Recognition of a cysteine methyltransferase by a nanobody

The target is a cysteine methyltransferase from Actinomycetes, or possibly one domain of it. The site combines a partly hydrophobic helical surface with neighboring loops and the C-terminal tail. The binder is a 120-residue nanobody, and both chains are numbered sequentially, not by an antibody scheme. All structures and binding outcomes here come from computation, not measurement.

Target sequence: MDEDYVEAVLALVEQVPPGRVTTYGAIARLVGTAGPRQVGQVMALHGDAVPWWRVVHADGRPATCHDGTALKHLRAEGVPLTASGRVDVTPAR

Starting binder: EVQLVESGGGLVQPGGSLTLSCAASGFSDDIYYMAWYRQAPGKKRELVAGILSSGKTLYDDSVKGRFTISRDNAKNSVYLQMNSLRAEDTAVYYCARYSYGESPTLDVVWGQGTLVTVSS

Backbone model:
């Protein structure tokens, strides 16, 4: 595992402010990886110390780790959620 | 209005050097990750170098030892020093930064690009 890549992913997640989210794909594009799956692996292995709940799937689904507590964190930060518990992830340009 | 403005591109001979600049303006958020990307004709845009808010740098393997990214916080600018240039470095170079608008989701702001041509 490239430590520089891991550090870049975690640093980008750390900079997502409360009430905002990013997606695995957006992070992948910024750090130049092959795709969002590699970002997801970094988050699974190393994500505990960063605001991991602010990283959502392309369709707005919250992360499922930590017994599904991402939704609770998102609500506490005031992130708008649909009735099905998804974030509106209008595509980034 | 948020903007990234690249400069410093041009024509250079193989083995030469060039310094690219990216000036950021209009940003009010806390995100400082900035990076250089390049796109050669017919190819996908690829990361060249990035610099984190911590000062940690990330480089594509093809440019390690030849390119150096740096940041000047006083000028809200990042630089790419390119040495030992080769023909395969020919591309349009773009600067990029995170940005948030009214949406809760992250957006990425791109500059317009600056052309680097390495040719005899």
């Amino acid at each position: 595992m490239d430590e520089d890549y891991v550090e870049a992913v975690l640093a980008l997640v750390e900079q997502v402010p409360p009430g905002r989210v990013t997606t695995y794909g957006a992070i992948a594009r910024l750090v130049g990886t092959a795709g969002p799956r590699q970002v997801g692996q970094v988050m699974a292995l190393h994500g505990d110390a960063v605001p991991w709940w602010r990283v959502v799937h392309a369709d707005g689904r919250p992360a499922t780790c930590h017994d599904g507590t991402a939704l609770k964190h998102l609500r506490a930060e005031g992130v708008p959620l649909t009735a099905s518990g998804r974030v509106d992830v209008t595509p980034a340009r | 209005e948020v903007q990234l403005v690249e400069s410093g591109g041009g024509l250079v001979q193989p083995g030469g050097s060039l310094t690219l600049s990216c000036a950021a303006s209009g940003f009010s958020d806390d995100i400082y990750y900035m990076a250089w990307y390049r796109q050669a004709p017919g190819k996908k845009r690829e990361l060249v170098a990035g610099i984190l808010s911590s000062g940690k740098t990330l480089y594509d393997d093809s440019v390690k030892g030849r390119f150096t990214i740096s940041r000047d916080n006083a000028k809200n600018s990042v630089y790419l020093q390119m040495n030992s240039l080769r023909a395969e470095d020919t591309a349009v170079y773009y600067c990029a930064r995170y940005s948030y608008g009214e949406s809760p989701t992250l957006d990425v702001v791109w500059g317009q690009g600056t052309l680097v041509t390495v040719s005899s």

At the start, the binder's CDR1 and CDR2 loops meet the helices, while CDR3 runs along target Arg20 and Val21. Each trial alters the template, meaning the best design so far, and only an improvement replaces it.

Trial 1 makes the change Thr105→Val in CDR3, where threonine rests against target Val89. The variant is predicted to roughly match the template in binding. The pose shifts and valine meets target Val21 instead, apparently an even trade.

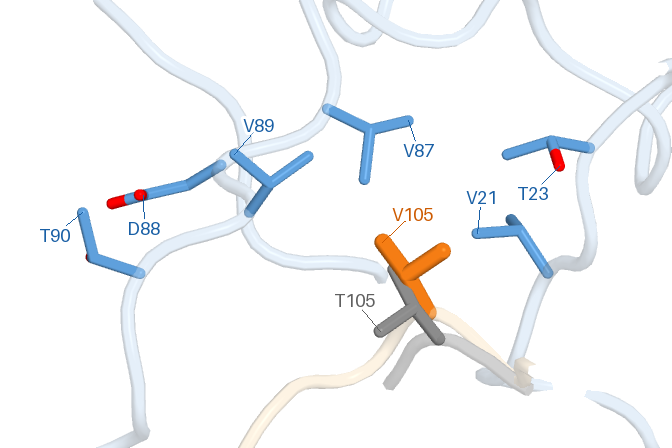
Thr105→Val near target Val21 and Val89, with the old side chain gray, the new one orange and target residues blue. These views use one predicted model apiece and draw its polar contacts as dashes; the text counts only contacts that most of the models share.

Trial 2 tests Tyr98→Lys, replacing a CDR3 ring that lies against target Leu30. With lysine in place, predicted binding is far weaker. No reliable pose emerges, but a flexible, charged side chain is probably a poor partner for leucine.

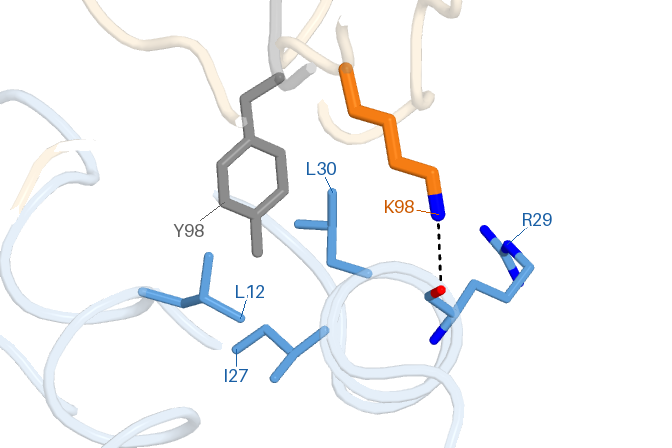
Tyr98→Lys near target Leu12, Ile27, Arg29 and Leu30.

Trial 3 tests Tyr98→Phe, removing the hydroxyl from the same ring. The change greatly improves predicted binding and enters the template. Phe98 still meets target Leu30, while binder Tyr32 gains packing against target Leu12 and Val16 and a hydrogen bond to the Leu12 backbone. The benefit seems indirect, arising from better seating of CDR1.

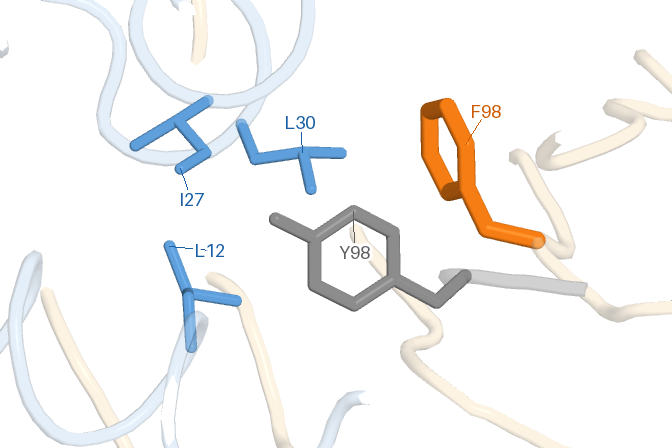
Tyr98→Phe near target Leu12, Ile27 and Leu30.

Trial 4 makes Tyr32→Leu, at the CDR1 ring that now touches target Leu12, Gln15 and Val16. The prediction makes this a loser by a wide margin. Leucine keeps only the Gln15 contact, suggesting that hydrophobicity is not enough without the reach of a ring.

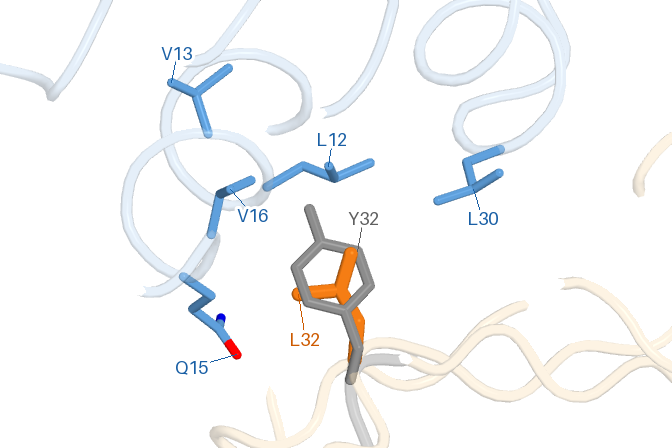
Tyr32→Leu near target Leu12, Gln15 and Val16.

Trial 5 combines Tyr32→Phe + Tyr100→Gly + Val108→Ile. Tyr32 bonds to the target's Leu12 backbone, Tyr100 covers target Pro17, Arg20 and Val21, and Val108 grazes target Arg93. Introducing all three sharply lowers predicted binding. In a shifted pose, Ile108 reaches target Arg29 and Leu30, but Phe32 and Gly100 make only glancing contact. Losing the packing of both rings is a likely cause.

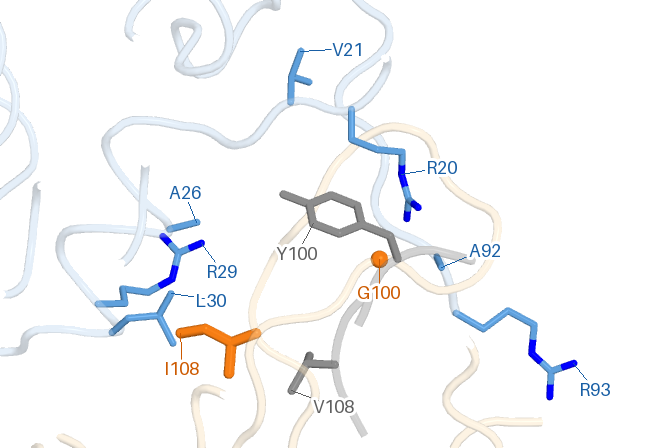
Tyr100→Gly + Val108→Ile with target Arg20, Val21, Arg29, Leu30 and Arg93.

Trial 6 combines Lys56→Arg + Phe98→Tyr + Leu106→Gln. Lys56 in CDR2 forms a salt bridge with target Glu7, Phe98 meets target Leu30, and Leu106 brushes target Val21. This binder is predicted to fall far short of the template. Arginine keeps the bridge and glutamine stays peripheral, but binder Tyr32 loses target Leu12 and Val16. This mirrors trial 3 and casts suspicion on the restored hydroxyl.

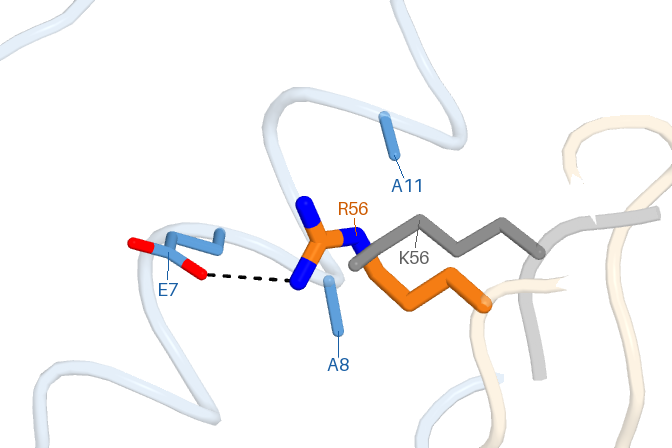
Lys56→Arg near target Glu7, Ala8 and Ala11.

Trial 7 tests Lys56→Arg + Tyr100→Ile + Leu106→Lys, altering the bridge to target Glu7, the ring on target Pro17 and Arg20, and a light contact with target Val21. With these in place, computed binding is much weaker. The binder cannot be placed with confidence, so contacts offer no explanation, though losing the ring may matter.

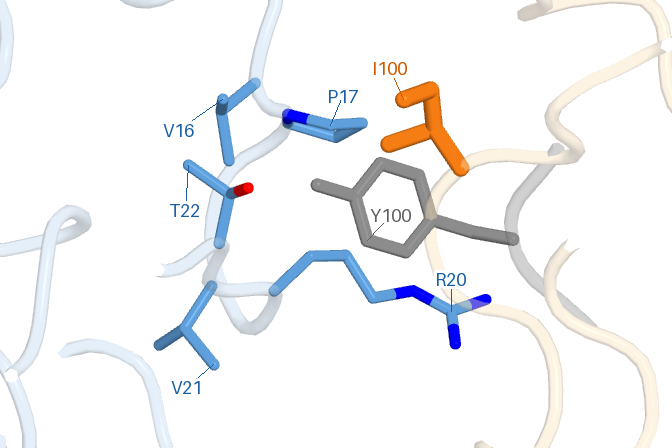
Tyr100→Ile, overlaid on the template's pose, near target Pro17, Arg20 and Val21.

Trial 8 combines Tyr32→Phe + Ser53→Phe + Ser103→Asp. The old residues hydrogen-bond to target Leu12, Gln15 and Arg20, respectively. Together the changes severely impair predicted binding. Asp103 keeps its backbone bond to Arg20, but the pose moves and both new rings merely skim Gln15. Removing the hydroxyls while adding bulk may unseat this edge of the interface.

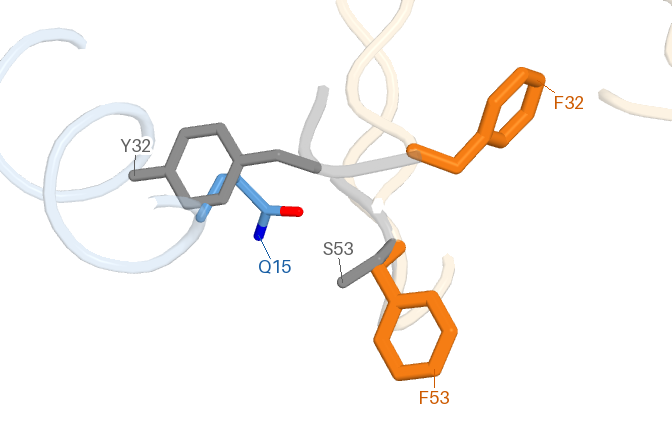
Tyr32→Phe + Ser53→Phe beside target Gln15, with the old binder overlaid on the new pose.

Trial 9 tests Tyr33→Met + Leu58→Asn + Phe98→Tyr. Tyr33 lies against target Leu12 and Leu30, Leu58 grazes the helices, and Phe98 also meets Leu30. This set is a predicted loser. Met33 and Tyr98 retain Leu30 and Asn58 bonds to its backbone, but binder Tyr32 loses target Leu12 and Gln15, which probably outweighs the new bond.

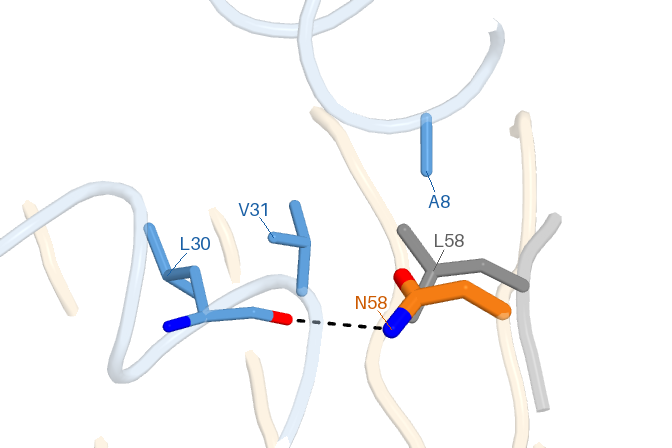
Leu58→Asn near target Ala8, Leu30 and Val31.

Trial 10 makes Tyr32→Thr, shortening the side chain that spans target Leu12, Gln15 and Val16. Introducing threonine is expected to lower binding greatly. The pose shifts and Thr32 only brushes Gln15. A hydroxyl on so short a side chain apparently cannot replace the ring.

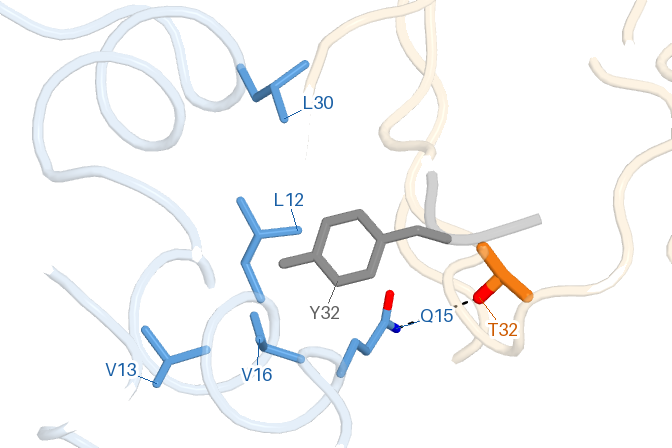
Tyr32→Thr near target Leu12, Gln15 and Val16.

Trial 11 combines Tyr32→Phe + Tyr33→Ser + Ser103→Lys. Both tyrosines press on target Leu12, and the Ser103 backbone bonds to target Arg20. This binder is predicted to outperform the template, and all three changes are carried forward. Phe32 contacts target Leu12, Gln15, Val16 and Leu30, while Lys103 adds a bond to the target's Thr90 backbone and packing against its Ala92. Phe32 sits poorly beside Tyr33 in trials 5 and 8, so the small Ser33 may make room for it, although no change is isolated.

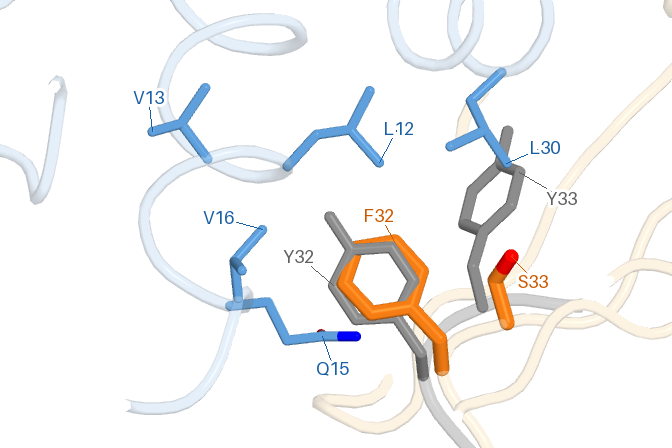
Tyr32→Phe + Tyr33→Ser near target Leu12, Gln15, Val16 and Leu30.

Trial 12 makes Gly101→Gln, where the CDR3 backbone bonds to target Arg20. With glutamine in place, predicted binding is weaker. The bond survives and the side chain adds no contact. The contacts explain little, but the loop may prefer the conformational freedom of glycine.

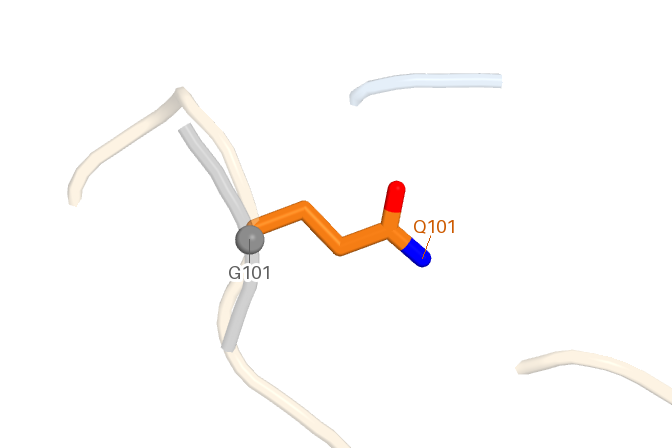
Gly101→Gln, with no target residue near enough to be drawn.

Trial 13 tests Phe98→Tyr + Pro104→Gly + Asp107→Glu, at CDR3 residues touching target Leu30, Pro80 and Ala92, respectively. The combination greatly impairs modelled binding. Tyr98 keeps its contact, Gly104 retains a backbone bond to target Val21 but loses Pro80, and Glu107 finds no lasting partner. A loop loosened by the loss of proline is one plausible cause.

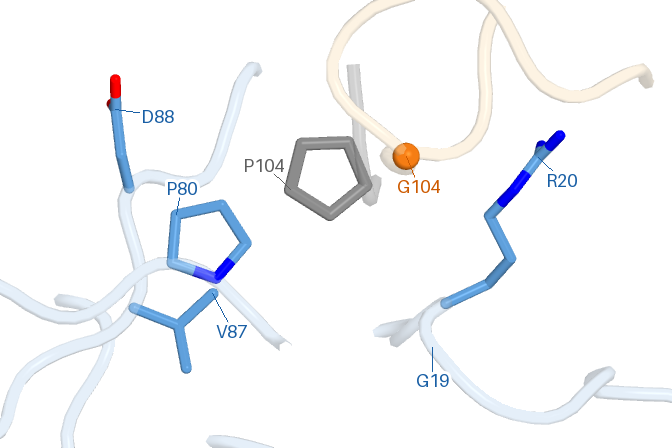
Pro104→Gly near target Gly19, Arg20 and Pro80.

Trial 14 combines Ser54→Asn + Lys56→Tyr + Thr105→Val. Ser54 bonds to target Gln15, Lys56 pairs with target Glu7, and Thr105 meets target Val89. The set is about neutral for predicted binding and is not kept. Asn54 rests against Gln15, Tyr56 lies on target Ala8 and Ala11, and Val105 adds target Val21. New packing seems to offset lost polar contacts.

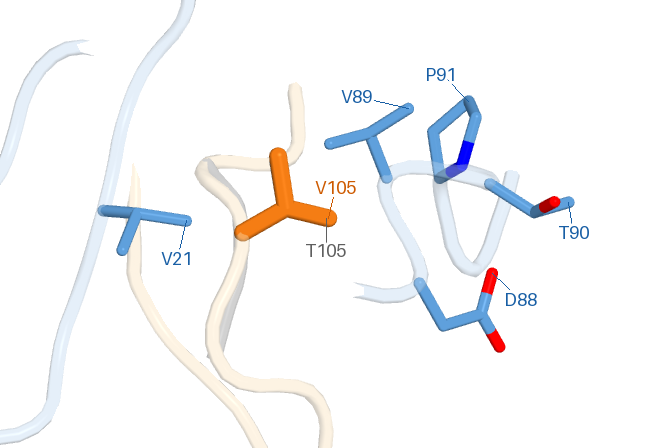
Thr105→Val near target Val21, Val89 and Pro91.

Trial 15 tests Phe98→Tyr + Tyr100→Phe + Thr105→Val. Phe98 meets target Leu30, Tyr100 covers target Pro17 and Arg20 and bonds to the target's Val21 backbone, and Thr105 touches target Val89. Introducing the three raises predicted binding, and the variant becomes the template. Tyr98 keeps Leu30, Phe100 keeps Pro17 and Arg20, and Val105 spans Val21 and Val89. The backbone of binder Leu106 now bonds to Val21, perhaps compensating for the lost hydroxyl. The gain belongs to the set, but Tyr98 appears tolerable alongside Phe32 and Ser33.

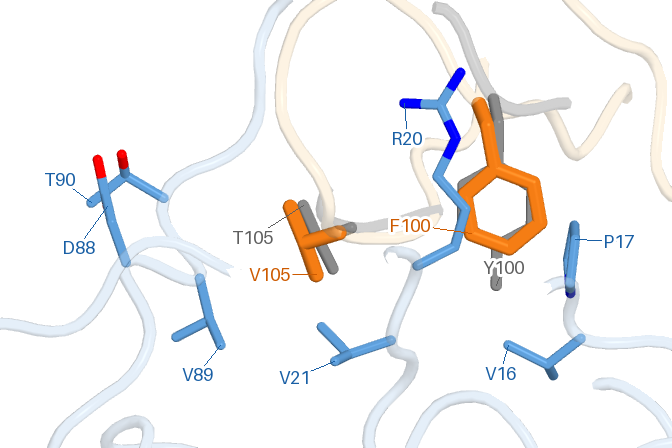
Tyr100→Phe + Thr105→Val near target Pro17, Arg20, Val21 and Val89.

Trial 16 combines Phe27→Gln + Phe32→Val + Gly101→Glu. Phe27 grazes target Arg93, Phe32 sits among target Leu12, Gln15, Val16 and Leu30, and Gly101 bonds to target Arg20. This binder is predicted to underperform the template by far. Gln27 has no stable contact, Glu101 keeps the backbone bond, and Val32 reaches only Gln15. As in trials 4 and 10, the missing ring at position 32 is a likely cause.

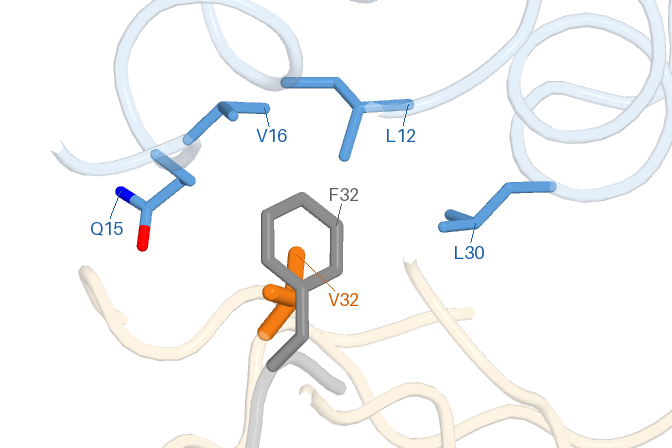
Phe32→Val near target Leu12, Gln15, Val16 and Leu30.

Trial 17 tests Leu52→Phe + Glu102→Arg + Pro104→Val. Leu52 lies against target Leu12 and Gln15, Glu102 skims target Arg20, and Pro104 meets target Val21 and Val79. With these in place, computed binding is far weaker. In a shifted pose, Phe52 contacts target Ala8, Leu12 and Val31, Arg102 bonds to the target's tail, and Val104 meets target Pro80. Binder Phe32, however, loses Leu12 and Gln15, and binder Asp30 loses its salt bridge to Arg20. The new contacts seem to displace better ones.

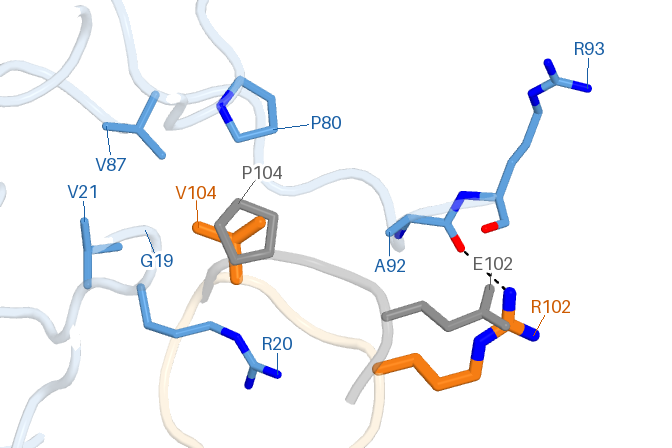
Glu102→Arg + Pro104→Val near target Arg20, Val21, Pro80, Ala92 and Arg93.

Trial 18 makes Phe100→Leu, at the ring covering target Pro17 and Arg20. The change strongly impairs predicted binding. Leucine touches both residues, yet the pose shifts, binder Phe32 loses target Leu12 and Val16, and the binder's Asp30 salt bridge breaks. The ring may therefore help to orient the whole nanobody.

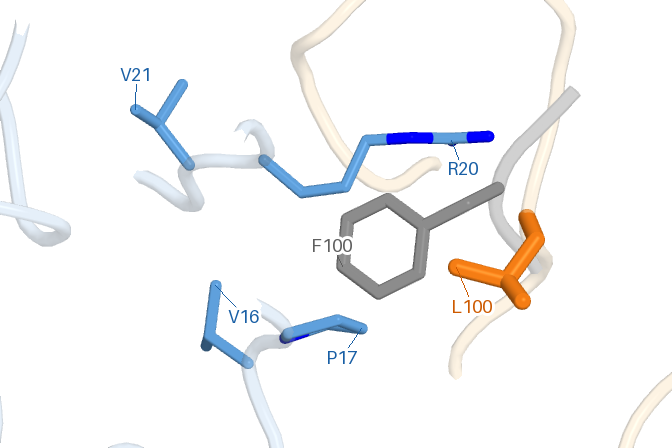
Phe100→Leu near target Val16, Pro17, Arg20 and Val21.

The best design is that of trial 15, which has a confidently modelled interface and is predicted to bind far better than the start. It carries Tyr32→Phe + Tyr33→Ser + Tyr100→Phe + Ser103→Lys + Thr105→Val, with position 98 back at tyrosine.

Final binder: EVQLVESGGGLVQPGGSLTLSCAASGFSDDIFSMAWYRQAPGKKRELVAGILSSGKTLYDDSVKGRFTISRDNAKNSVYLQMNSLRAEDTAVYYCARYSFGEKPVLDVVWGQGTLVTVSS

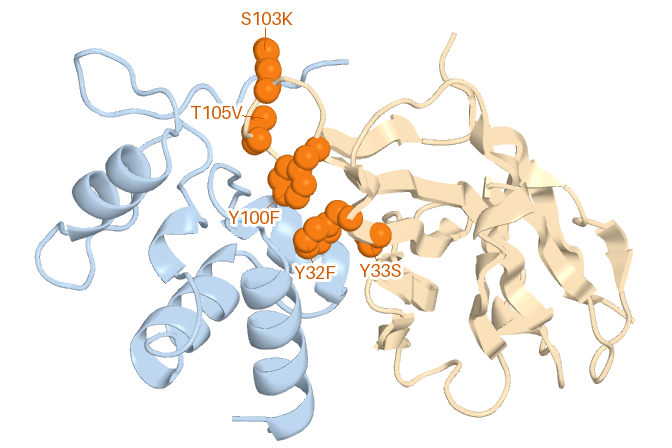
The final complex, with the target pale blue, the binder pale orange and side chains that differ from the start as orange spheres.

Against this target, the predictions favor aromatic rings at binder positions 32, 98 and 100. The first lies among target Leu12, Gln15, Val16 and Leu30, the second against Leu30, and the third over target Pro17 and Arg20. The choice of ring depends on context: Tyr32 seats best with Phe98, whereas Phe32 seats in designs carrying Ser33 and Lys103, and there it can accompany Tyr98.

The favored CDR3 hydrogen-bonds through its backbone to target Arg20 and Val21, and retains Gly101 and Pro104. In the best model, binder Lys103 reaches target Asp88 and Thr90, and binder aspartates pair with target Arg20 and Arg93. Position 105 accepts threonine or valine, and the salt bridge to target Glu7 appears dispensable. The predictions disfavor aliphatic or small residues at positions 32 and 100, lysine at 98 and, less certainly because they are tested only in combination, bulky rings at 52 and 53.